Student: The target is a uracil-DNA glycosylase-like domain-containing protein, with this sequence: MRVGDRVRCVDFPCVDVNKEAYIIPNIILDPQAIRAMVVSEAAPQKASDNYYSGGSSLFEETTVQAFRDAGLDVRTLGELVERGFYFTTAVKCGKVGYGVGSDSIRACSRLLEEEFKLFPQLKVVMLMGDVAIKAFNDLVRSRGGKRVIPAGSTYKIRGTPYYYGGIRTFPSYLQAGPSFLIEKSKRRMIGEDIREALRILDVKD

The binder is a nanobody that starts as: DVQLVESGGGLVQPGGSLRLSCAASESPQSEDFMAWYRQGPGEQRELVAVIIIWDAFAYADSVKGRFTISRDNAKNMVYLLMSNLRPEDTAVYYCNREFKAPWGQGTQVTVSS

The two are predicted to dock like this:
């Protein structure tokens, strides 16, 4: 199954994003094999930095390293997909400045919901940064539920297990891009959170 | 392939300031990340500042509030303004494009009383 055949933005309603950086994950996968969904914040400014861009993209390199920090001996994003991990951004367009506005996050959470519905075997969702956390809470609300991740700093709330139905959800920090390279304390905490996800999923070398 | 030449290092007293410069052989794309790394004696190279387009993107905690990264695309230059320097800032400083090879020769900064 190709994800881009099932998920696309139709009306491009957002006003505070770089729409020229719009991208849907370019991947063919078995939706029954996906057990974890890892959500980062926004599309990169350069399409060649995104997930699934032929190997040596910035998002792939930092993500693979985050899983290696957690103790998994993997070399490529493709190996993680084979282990049942799907990688995406909460916002499918690029940032214009430092952040993305609440209305744009909510609007784009409709696409995240379409991705979420592709994977009937999900056991884990990892929310890598505040944009991803908000997008997932918006997704849950649009499905008639109450928010899953409470308000508060990620440092204070990340230690508590949260669930959406039977799906364990992790509020964590951004693993994709330069933030991972420069924020050493957050990098360590990302590794802790991924290690717990690997344990829950019983993923071994 | 873009060649990067660092300059502006030197010996400075604690509390002093320096401005490092990075000359690129070709104009970097505005979407390229440009960065400064440093490597102290016996240490691994560490990332200290990152810039994209015209805005500083991030700083290492150890340099926040003291270092400022900037770029001048018309001159193919990236700068690191270092103020309130400390002995632990002593290192070879490297300019970098896109967080990967090639690396320049670097410029030595020594902070000593």
């Amino acid at each position: 199954m190709r994800v881009g055949d099932r998920v696309r933005c139709v009306d491009f309603p957002c006003v505070d994003v770089n729409k020229e950086a719009y991208i849907i994950p370019n991947i063919i996968l078995d939706p029954q094999a996906i057990r974890a969904m890892v959500v980062s914040e926004a599309a990169p400014q350069k399409a060649s930095d995104n997930y699934y861009s032929g190997g040596s993209s910035l998002f792939e390199e930092t993500t693979v390293q985050a899983f290696r920090d957690a103790g998994l001996d993997v070399r490529t994003l493709g190996e993680l997909v084979e282990r049942g991990f799907y990688f995406t951004t909460a916002v499918k367009c690029g940032k214009v400045g430092y952040g993305v506005g609440s209305d744009s996050i909510r609007a784009c959470s409709r696409l995240l919901e379409e991705e979420f519905k592709l994977f009937p075997q999900l056991k884990v969702v990892m929310l890598m940064g505040d944009v991803a956390i908000k997008a997932f809470n918006d997704l849950v609300r649009s499905r008639g539920g109450k928010r899953v991740i409470p308000a508060g700093s990620t440092y204070k709330i990340r230690g508590t297990p949260y669930y959406y139905g039977g799906i364990r959800t992790f509020p964590s920090y951004l693993q994709a891009g330069p933030s991972f390279l420069i924020e050493k304390s957050k990098r360590r905490m990302i590794g802790e959170d991924i290690r717990e996800a690997l344990r829950i999923l019983d993923v071994k070398d | 392939d873009v060649q990067l030449v660092e300059s502006g290092g030197g010996l400075v007293q604690p509390g002093g300031s320096l401005r490092l410069s990075c000359a690129a052989s070709e104009s970097p794309q505005s979407e390229d990340f440009m960065a400064w790394y440093r490597q102290g004696p016996g240490e691994q190279r560490e990332l200290v500042a990152v810039i994209i387009i015209w805005d500083a993107f991030a700083y290492a905690d150890s340099v926040k509030g003291r270092f400022t990264i900037s770029r001048d695309n018309a001159k193919n230059m990236v700068y690191l303004l270092m103020s309130n320097l400390r002995p632990e800032d002593t290192a070879v400083y490297y300019c970098n494009r896109e967080f990967k090879a090639p690396w320049g020769q670097g410029t030595q900064v020594t902070v000593s009383s």

Where does it sit?

Tutor: It covers a nonpolar patch formed by the target's helical residues L58, P178, L181 and I182, along with the charged K46 on a nearby loop. Each chain is numbered sequentially, without an antibody scheme. All structures and binding outcomes here are computed, not measured.

Student: Trial 1 makes D32→R, F57→L and A58→L in the binder. D32, in CDR1, forms a salt bridge with target K46, while F57 and A58, in CDR2, touch target P178 and I182 respectively. Is the binder predicted to become less sticky?

Tutor: Yes, less sticky, with no reliable placement. Arginine probably repels the lysine that aspartate attracted, though the leucines may also contribute.

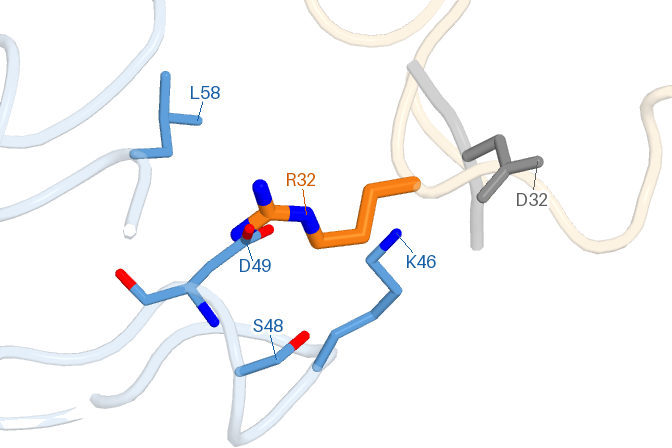
D32→R is overlaid on the earlier pose, with the old side chain gray, the new one orange and target K46, S48, D49 and L58 blue. Only one of the repeated predictions is pictured each time, with dashes for its possible hydrogen bonds; only those that persist from model to model count as bonds in the text.

Student: Trial 2 makes A56→N and E98→L. A56, in CDR2, has no stable contact; E98, in CDR3, pairs with target K46 but lies near the like-charged target D49. Is the variant expected to bind more tightly than the start?

Tutor: No, less tightly, and its position is uncertain. Losing the salt bridge may cost more than relieving the repulsion saves.

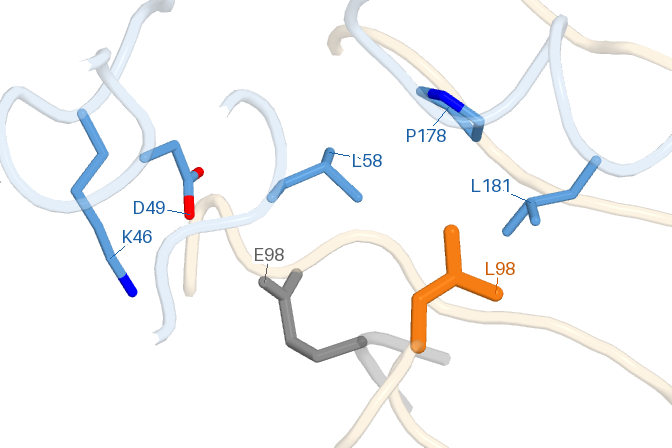
E98→L is shown with target K46, D49, L58, P178 and L181.

Student: Trial 3 makes F33→W in CDR1 and F57→L. Both phenylalanines touch target P178, and F33 also meets target L58. What is the predicted verdict: tighter, looser or the same?

Tutor: Looser, with no dependable pose. Tryptophan may be too bulky here, but its effect cannot be separated from the leucine's.

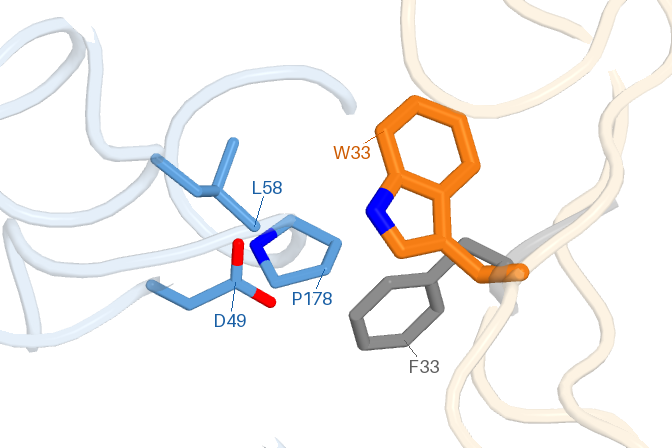
F33→W is overlaid on the earlier pose beside target D49, L58 and P178.

Student: Trial 4 makes F57→I and Y59→F in CDR2. F57 rests on target P178, and Y59 grazes target I182. Does predicted stickiness fall?

Tutor: Yes, and the binder's placement is unclear. One position loses a ring and the other a hydroxyl, but no contacts reveal which matters.

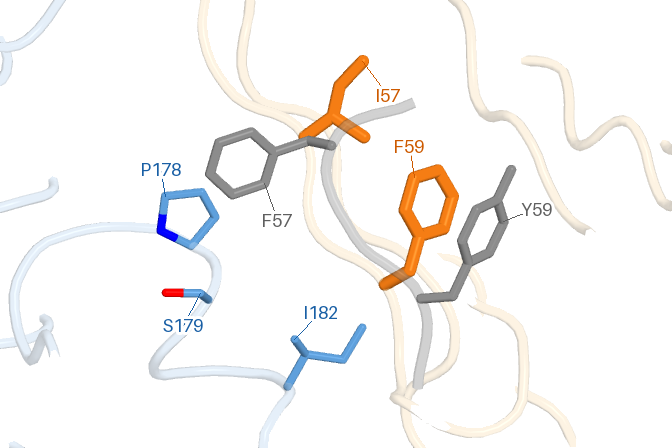
F57→I and Y59→F appear with target P178, S179 and I182.

Student: Trial 5 makes F33→Y and E98→L, changing the ring against target L58 and P178 and an acid paired with target K46. Is modelled binding tighter than at the start?

Tutor: No, it is weaker, with no settled pose. Sharing E98→L with trial 2 makes the lost salt bridge a suspect.

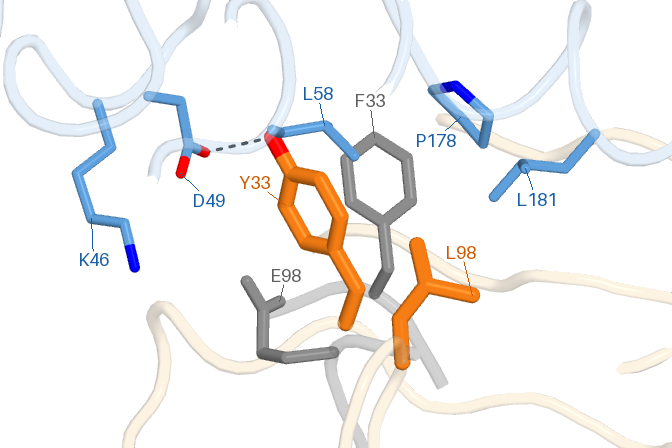
F33→Y and E98→L appear with target K46, D49, L58 and P178.

Student: Trial 6 makes W54→L, A56→N and A58→L in CDR2. Of the old residues, only A58 has a steady contact, with target I182. Is the prediction tighter, looser or the same?

Tutor: Far tighter, so all three carry forward in the best design so far. Binder L58 lies against target P178 and I182, while L54 and N56 brush target G97. Binder I53 gains contact with target Q45, F57 leaves target P178, and framework D61 is no longer near the like-charged target E183. Leucine plausibly covers the nonpolar patch better than alanine, though no mutation can take sole credit.

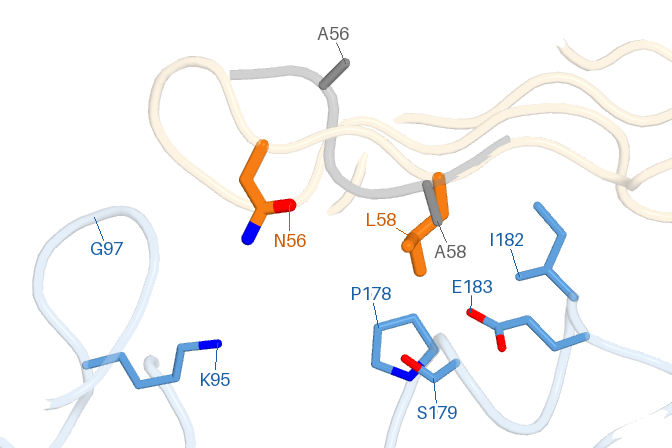
A58→L and A56→N appear with target K95, G97, P178 and I182.

Student: Trial 7 makes E31→A in CDR1 and I52→S in CDR2. E31 leans on target K46, and I52 on target P178. Is the binder expected to become less sticky?

Tutor: Yes, much less, and it cannot be placed reliably. Both side chains shrink, and small, polar serine is probably a poor partner for the proline ring.

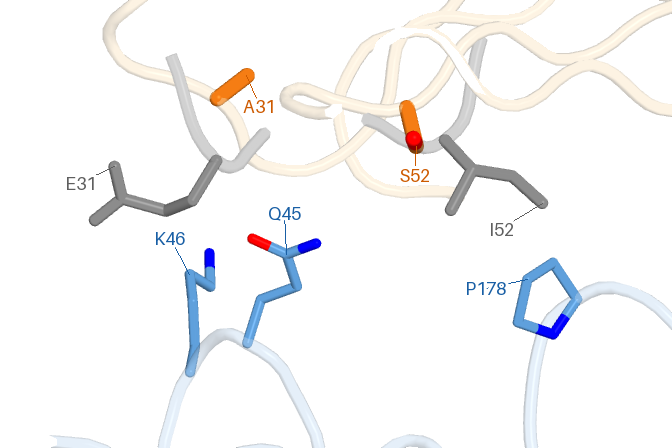
I52→S and E31→A are overlaid on the earlier pose beside target Q45, K46 and P178.

Student: Trial 8 makes E98→L and F99→L in CDR3. E98 bridges to target K46, and F99 contacts target L58, P178 and L181. Is predicted binding tighter than for the best design so far?

Tutor: No, less tight. Binder L98 reaches target P178 and L181, while L99 meets target L58, E61 and L181. This packing apparently cannot replace a salt bridge and an aromatic ring.

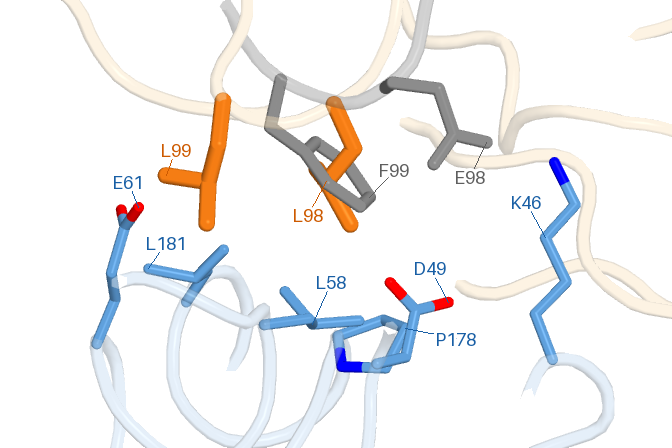
F99→L and E98→L appear with target K46, L58, E61, P178 and L181.

Student: Trial 9 makes F33→H and V50→E. F33 sits against target L58 and P178; V50, in CDR2, just reaches target I182. What is the computed verdict?

Tutor: Far looser, without a trustworthy pose. Both mutations bring polarity to a nonpolar surface, where shedding water is likely to be costly.

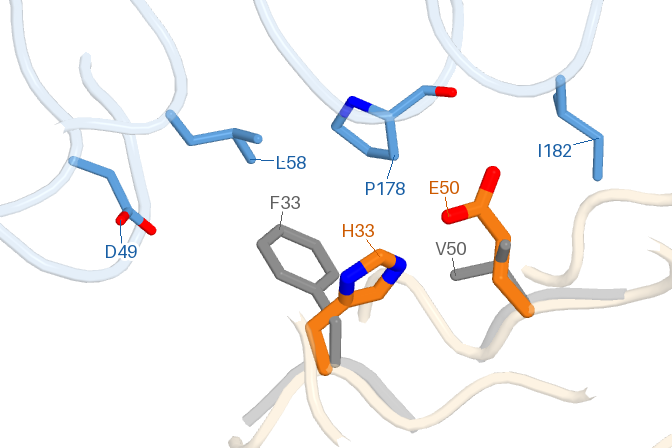
F33→H and V50→E are overlaid on the earlier pose beside target L58, P178 and I182.

Student: Trial 10 makes I52→W and N56→F. I52 touches target P178, and N56 skims target G97. Does the modelled binder lose stickiness?

Tutor: Yes, a great deal, and no clear pose emerges. The large rings may crowd the space between CDR2 and the target.

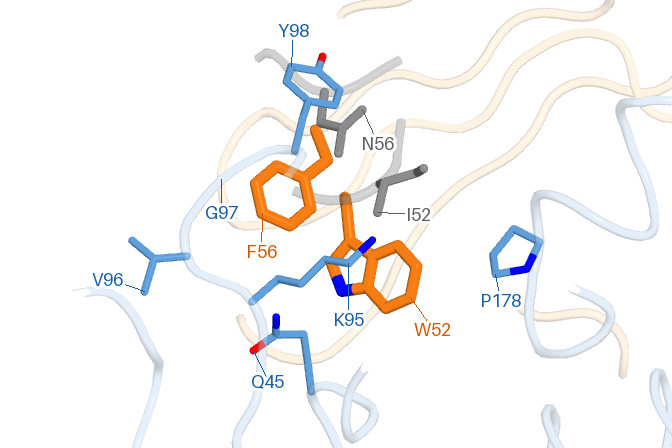
N56→F and I52→W appear with target Q45, K95, G97, Y98 and P178.

Student: Trial 11 makes F57→P and F99→L. F57 now has no stable contact, whereas F99 meets target L58, P178 and L181. Is the variant predicted to bind more tightly?

Tutor: No, far less tightly. Neither new residue holds a steady contact. Binder L54 replaces I53 against target Q45, and binder L58 picks up target S179. Losing the packing of F99 is a likely cause, though proline could also reshape CDR2.

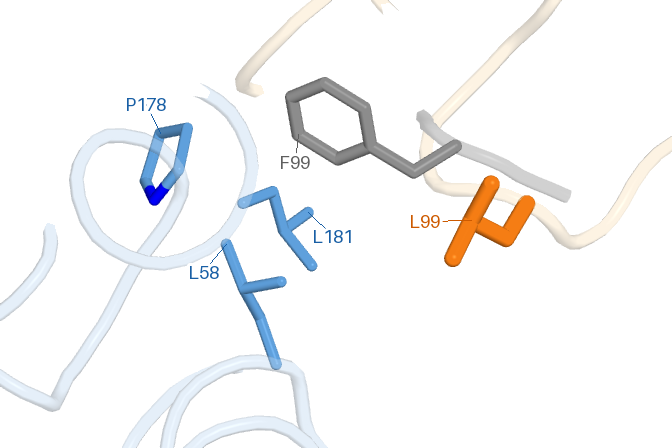
F99→L is shown with target L58, P178 and L181.

Student: Trial 12 makes I53→K and E98→Q. I53 rests against target Q45, and E98 pairs with target K46. Is expected binding tighter, looser or the same?

Tutor: Much looser, with the placement unresolved. Glutamine cannot form the salt bridge, and the added lysine may be unwelcome at a site already bearing lysines.

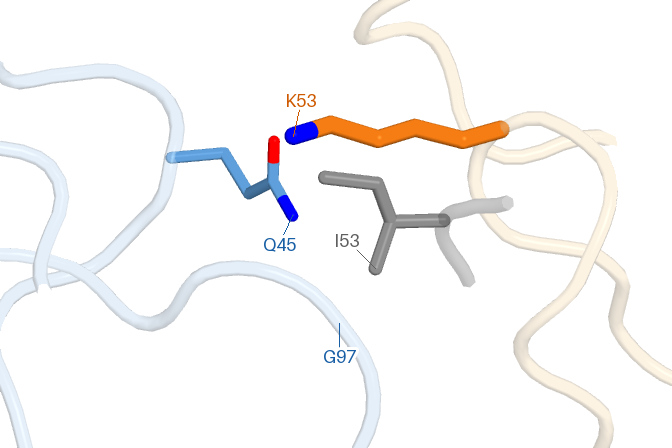
I53→K is overlaid on the earlier pose beside target Q45 and G97.

Student: Trial 13 makes I52→K and F99→L. Both old residues touch target P178, and F99 also reaches target L58 and L181. Does predicted stickiness drop?

Tutor: Yes, sharply, leaving no reliable pose. Adding a charge and removing a ring probably disrupts the nonpolar cover over that proline.

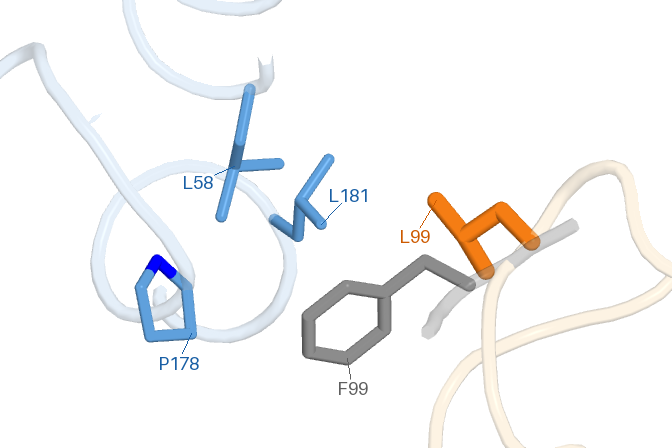
F99→L is overlaid on the earlier pose beside target L58, P178 and L181.

Student: Trial 14 makes L58→R and Y59→F in the binder. Its L58 covers target P178 and I182, and Y59 grazes the latter. Is modelled binding tighter?

Tutor: No, far weaker, and the pose is uncertain. Charged arginine seems ill suited to this patch, although Y59→F, also present in trial 4, may share the blame.

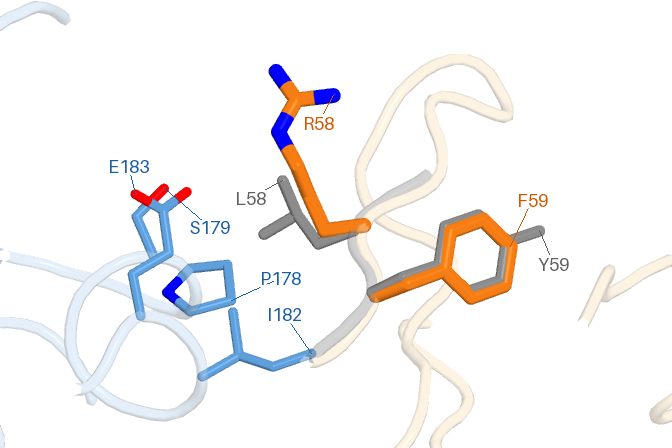
L58→R and Y59→F are overlaid on the earlier pose beside target P178, S179, I182 and E183.

Student: Trial 15 makes F33→Y and F57→P. F33 contacts target L58 and P178, while F57 has no steady partner. What is the predicted verdict?

Tutor: Tighter, so both join the best design so far. Y33 keeps the same contacts, and P57 still has no steady partner. Binder D55 gains a salt bridge with target K95, while I53 leaves target Q45. Proline may set CDR2 in a helpful shape, or tyrosine may fit better. Both appeared in earlier losses, which casts suspicion on their companions there, E98→L and F99→L.

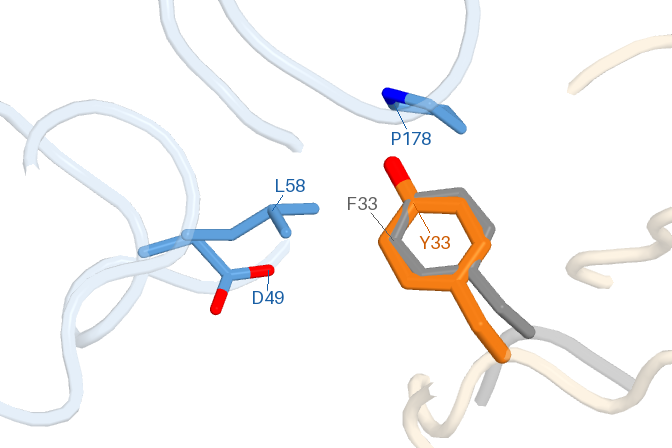
F33→Y is shown with target D49, L58 and P178.

Student: Trial 16 makes Q29→A and E98→L. Q29, in CDR1, has no lasting contact; E98 still bridges to target K46 near target D49. Is the binder predicted to be less sticky?

Tutor: Yes, less sticky. A29 makes no stable contact. L98 settles against target L58, P178 and L181, but F99 loses target P178. The leucine seems to give up a salt bridge only to compete for surface its neighbor already covers.

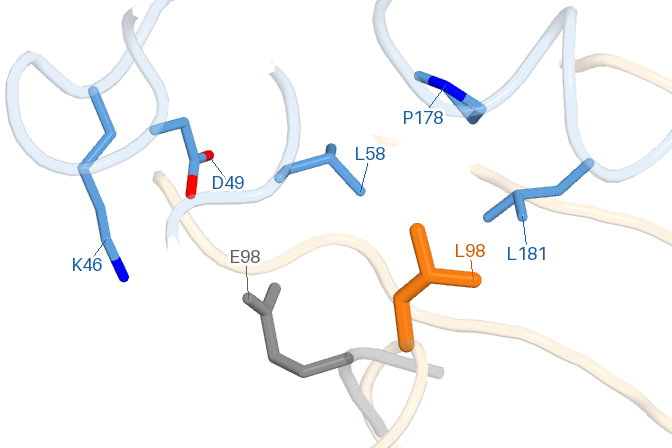
E98→L is shown with target K46, D49, L58, P178 and L181.

Student: Trial 17 makes P28→I and E31→K in CDR1. P28 has no steady contact, and E31 lies against target K46. Is the variant expected to bind more tightly than the best design so far?

Tutor: Yes, more tightly, and both mutations are kept. I28 has no steady contact either, and K31 still lies against target K46 despite their like charges. These contacts do not explain the gain.

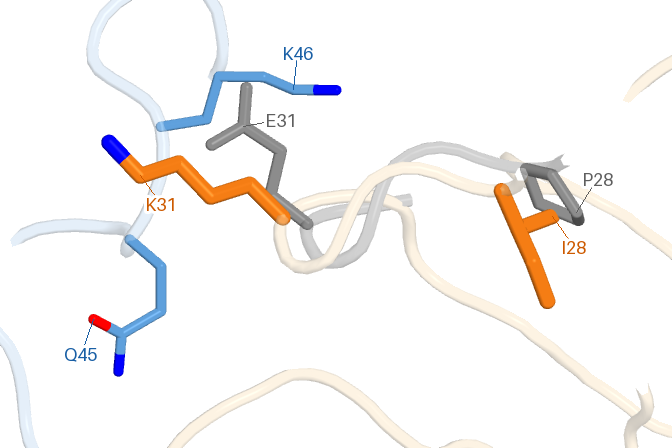
E31→K and P28→I appear with target Q45 and K46.

Student: Which design is best overall?

Tutor: The one from trial 17, predicted to bind far better than the start. It carries P28→I, E31→K, F33→Y, W54→L, A56→N, F57→P and A58→L: DVQLVESGGGLVQPGGSLRLSCAASESIQSKDYMAWYRQGPGEQRELVAVIIILDNPLYADSVKGRFTISRDNAKNMVYLLMSNLRPEDTAVYYCNREFKAPWGQGTQVTVSS

Its interface is modelled with confidence. Binder L54 and N56 form backbone-to-backbone hydrogen bonds with target G97. N56 also hydrogen-bonds to target K95 and touches target Y98, while D55 now simply rests against that lysine. Binder L54 meets target N18, I52 now lies against target Q45, and framework E46 forms a salt bridge with target K184.

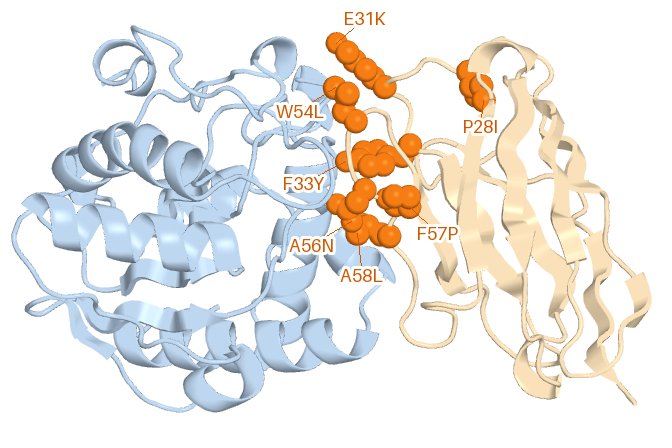
The whole final complex shows the target in pale blue and the binder in pale orange, with side chains that differ from the start as orange spheres.

Student: So what does this target want from a binder?

Tutor: The predictions favor nonpolar cover over target L58, P178, L181 and I182, supplied by the binder's aromatic Y33 and F99 and its leucines at 47 and 58. They favor acids at binder 32 and 98 to pair with target K46, and a CDR2 that meets the target loop around K95 and G97, with isoleucine at 52 and a hydrogen-bonding asparagine at 56.

They disfavor trading the acid at binder 98 for more packing, shrinking F99 to leucine, putting charges at 50, 52 or 58, and placing tryptophan at 33 or 52. Since every trial combines mutations, each preference at a single position remains an inference.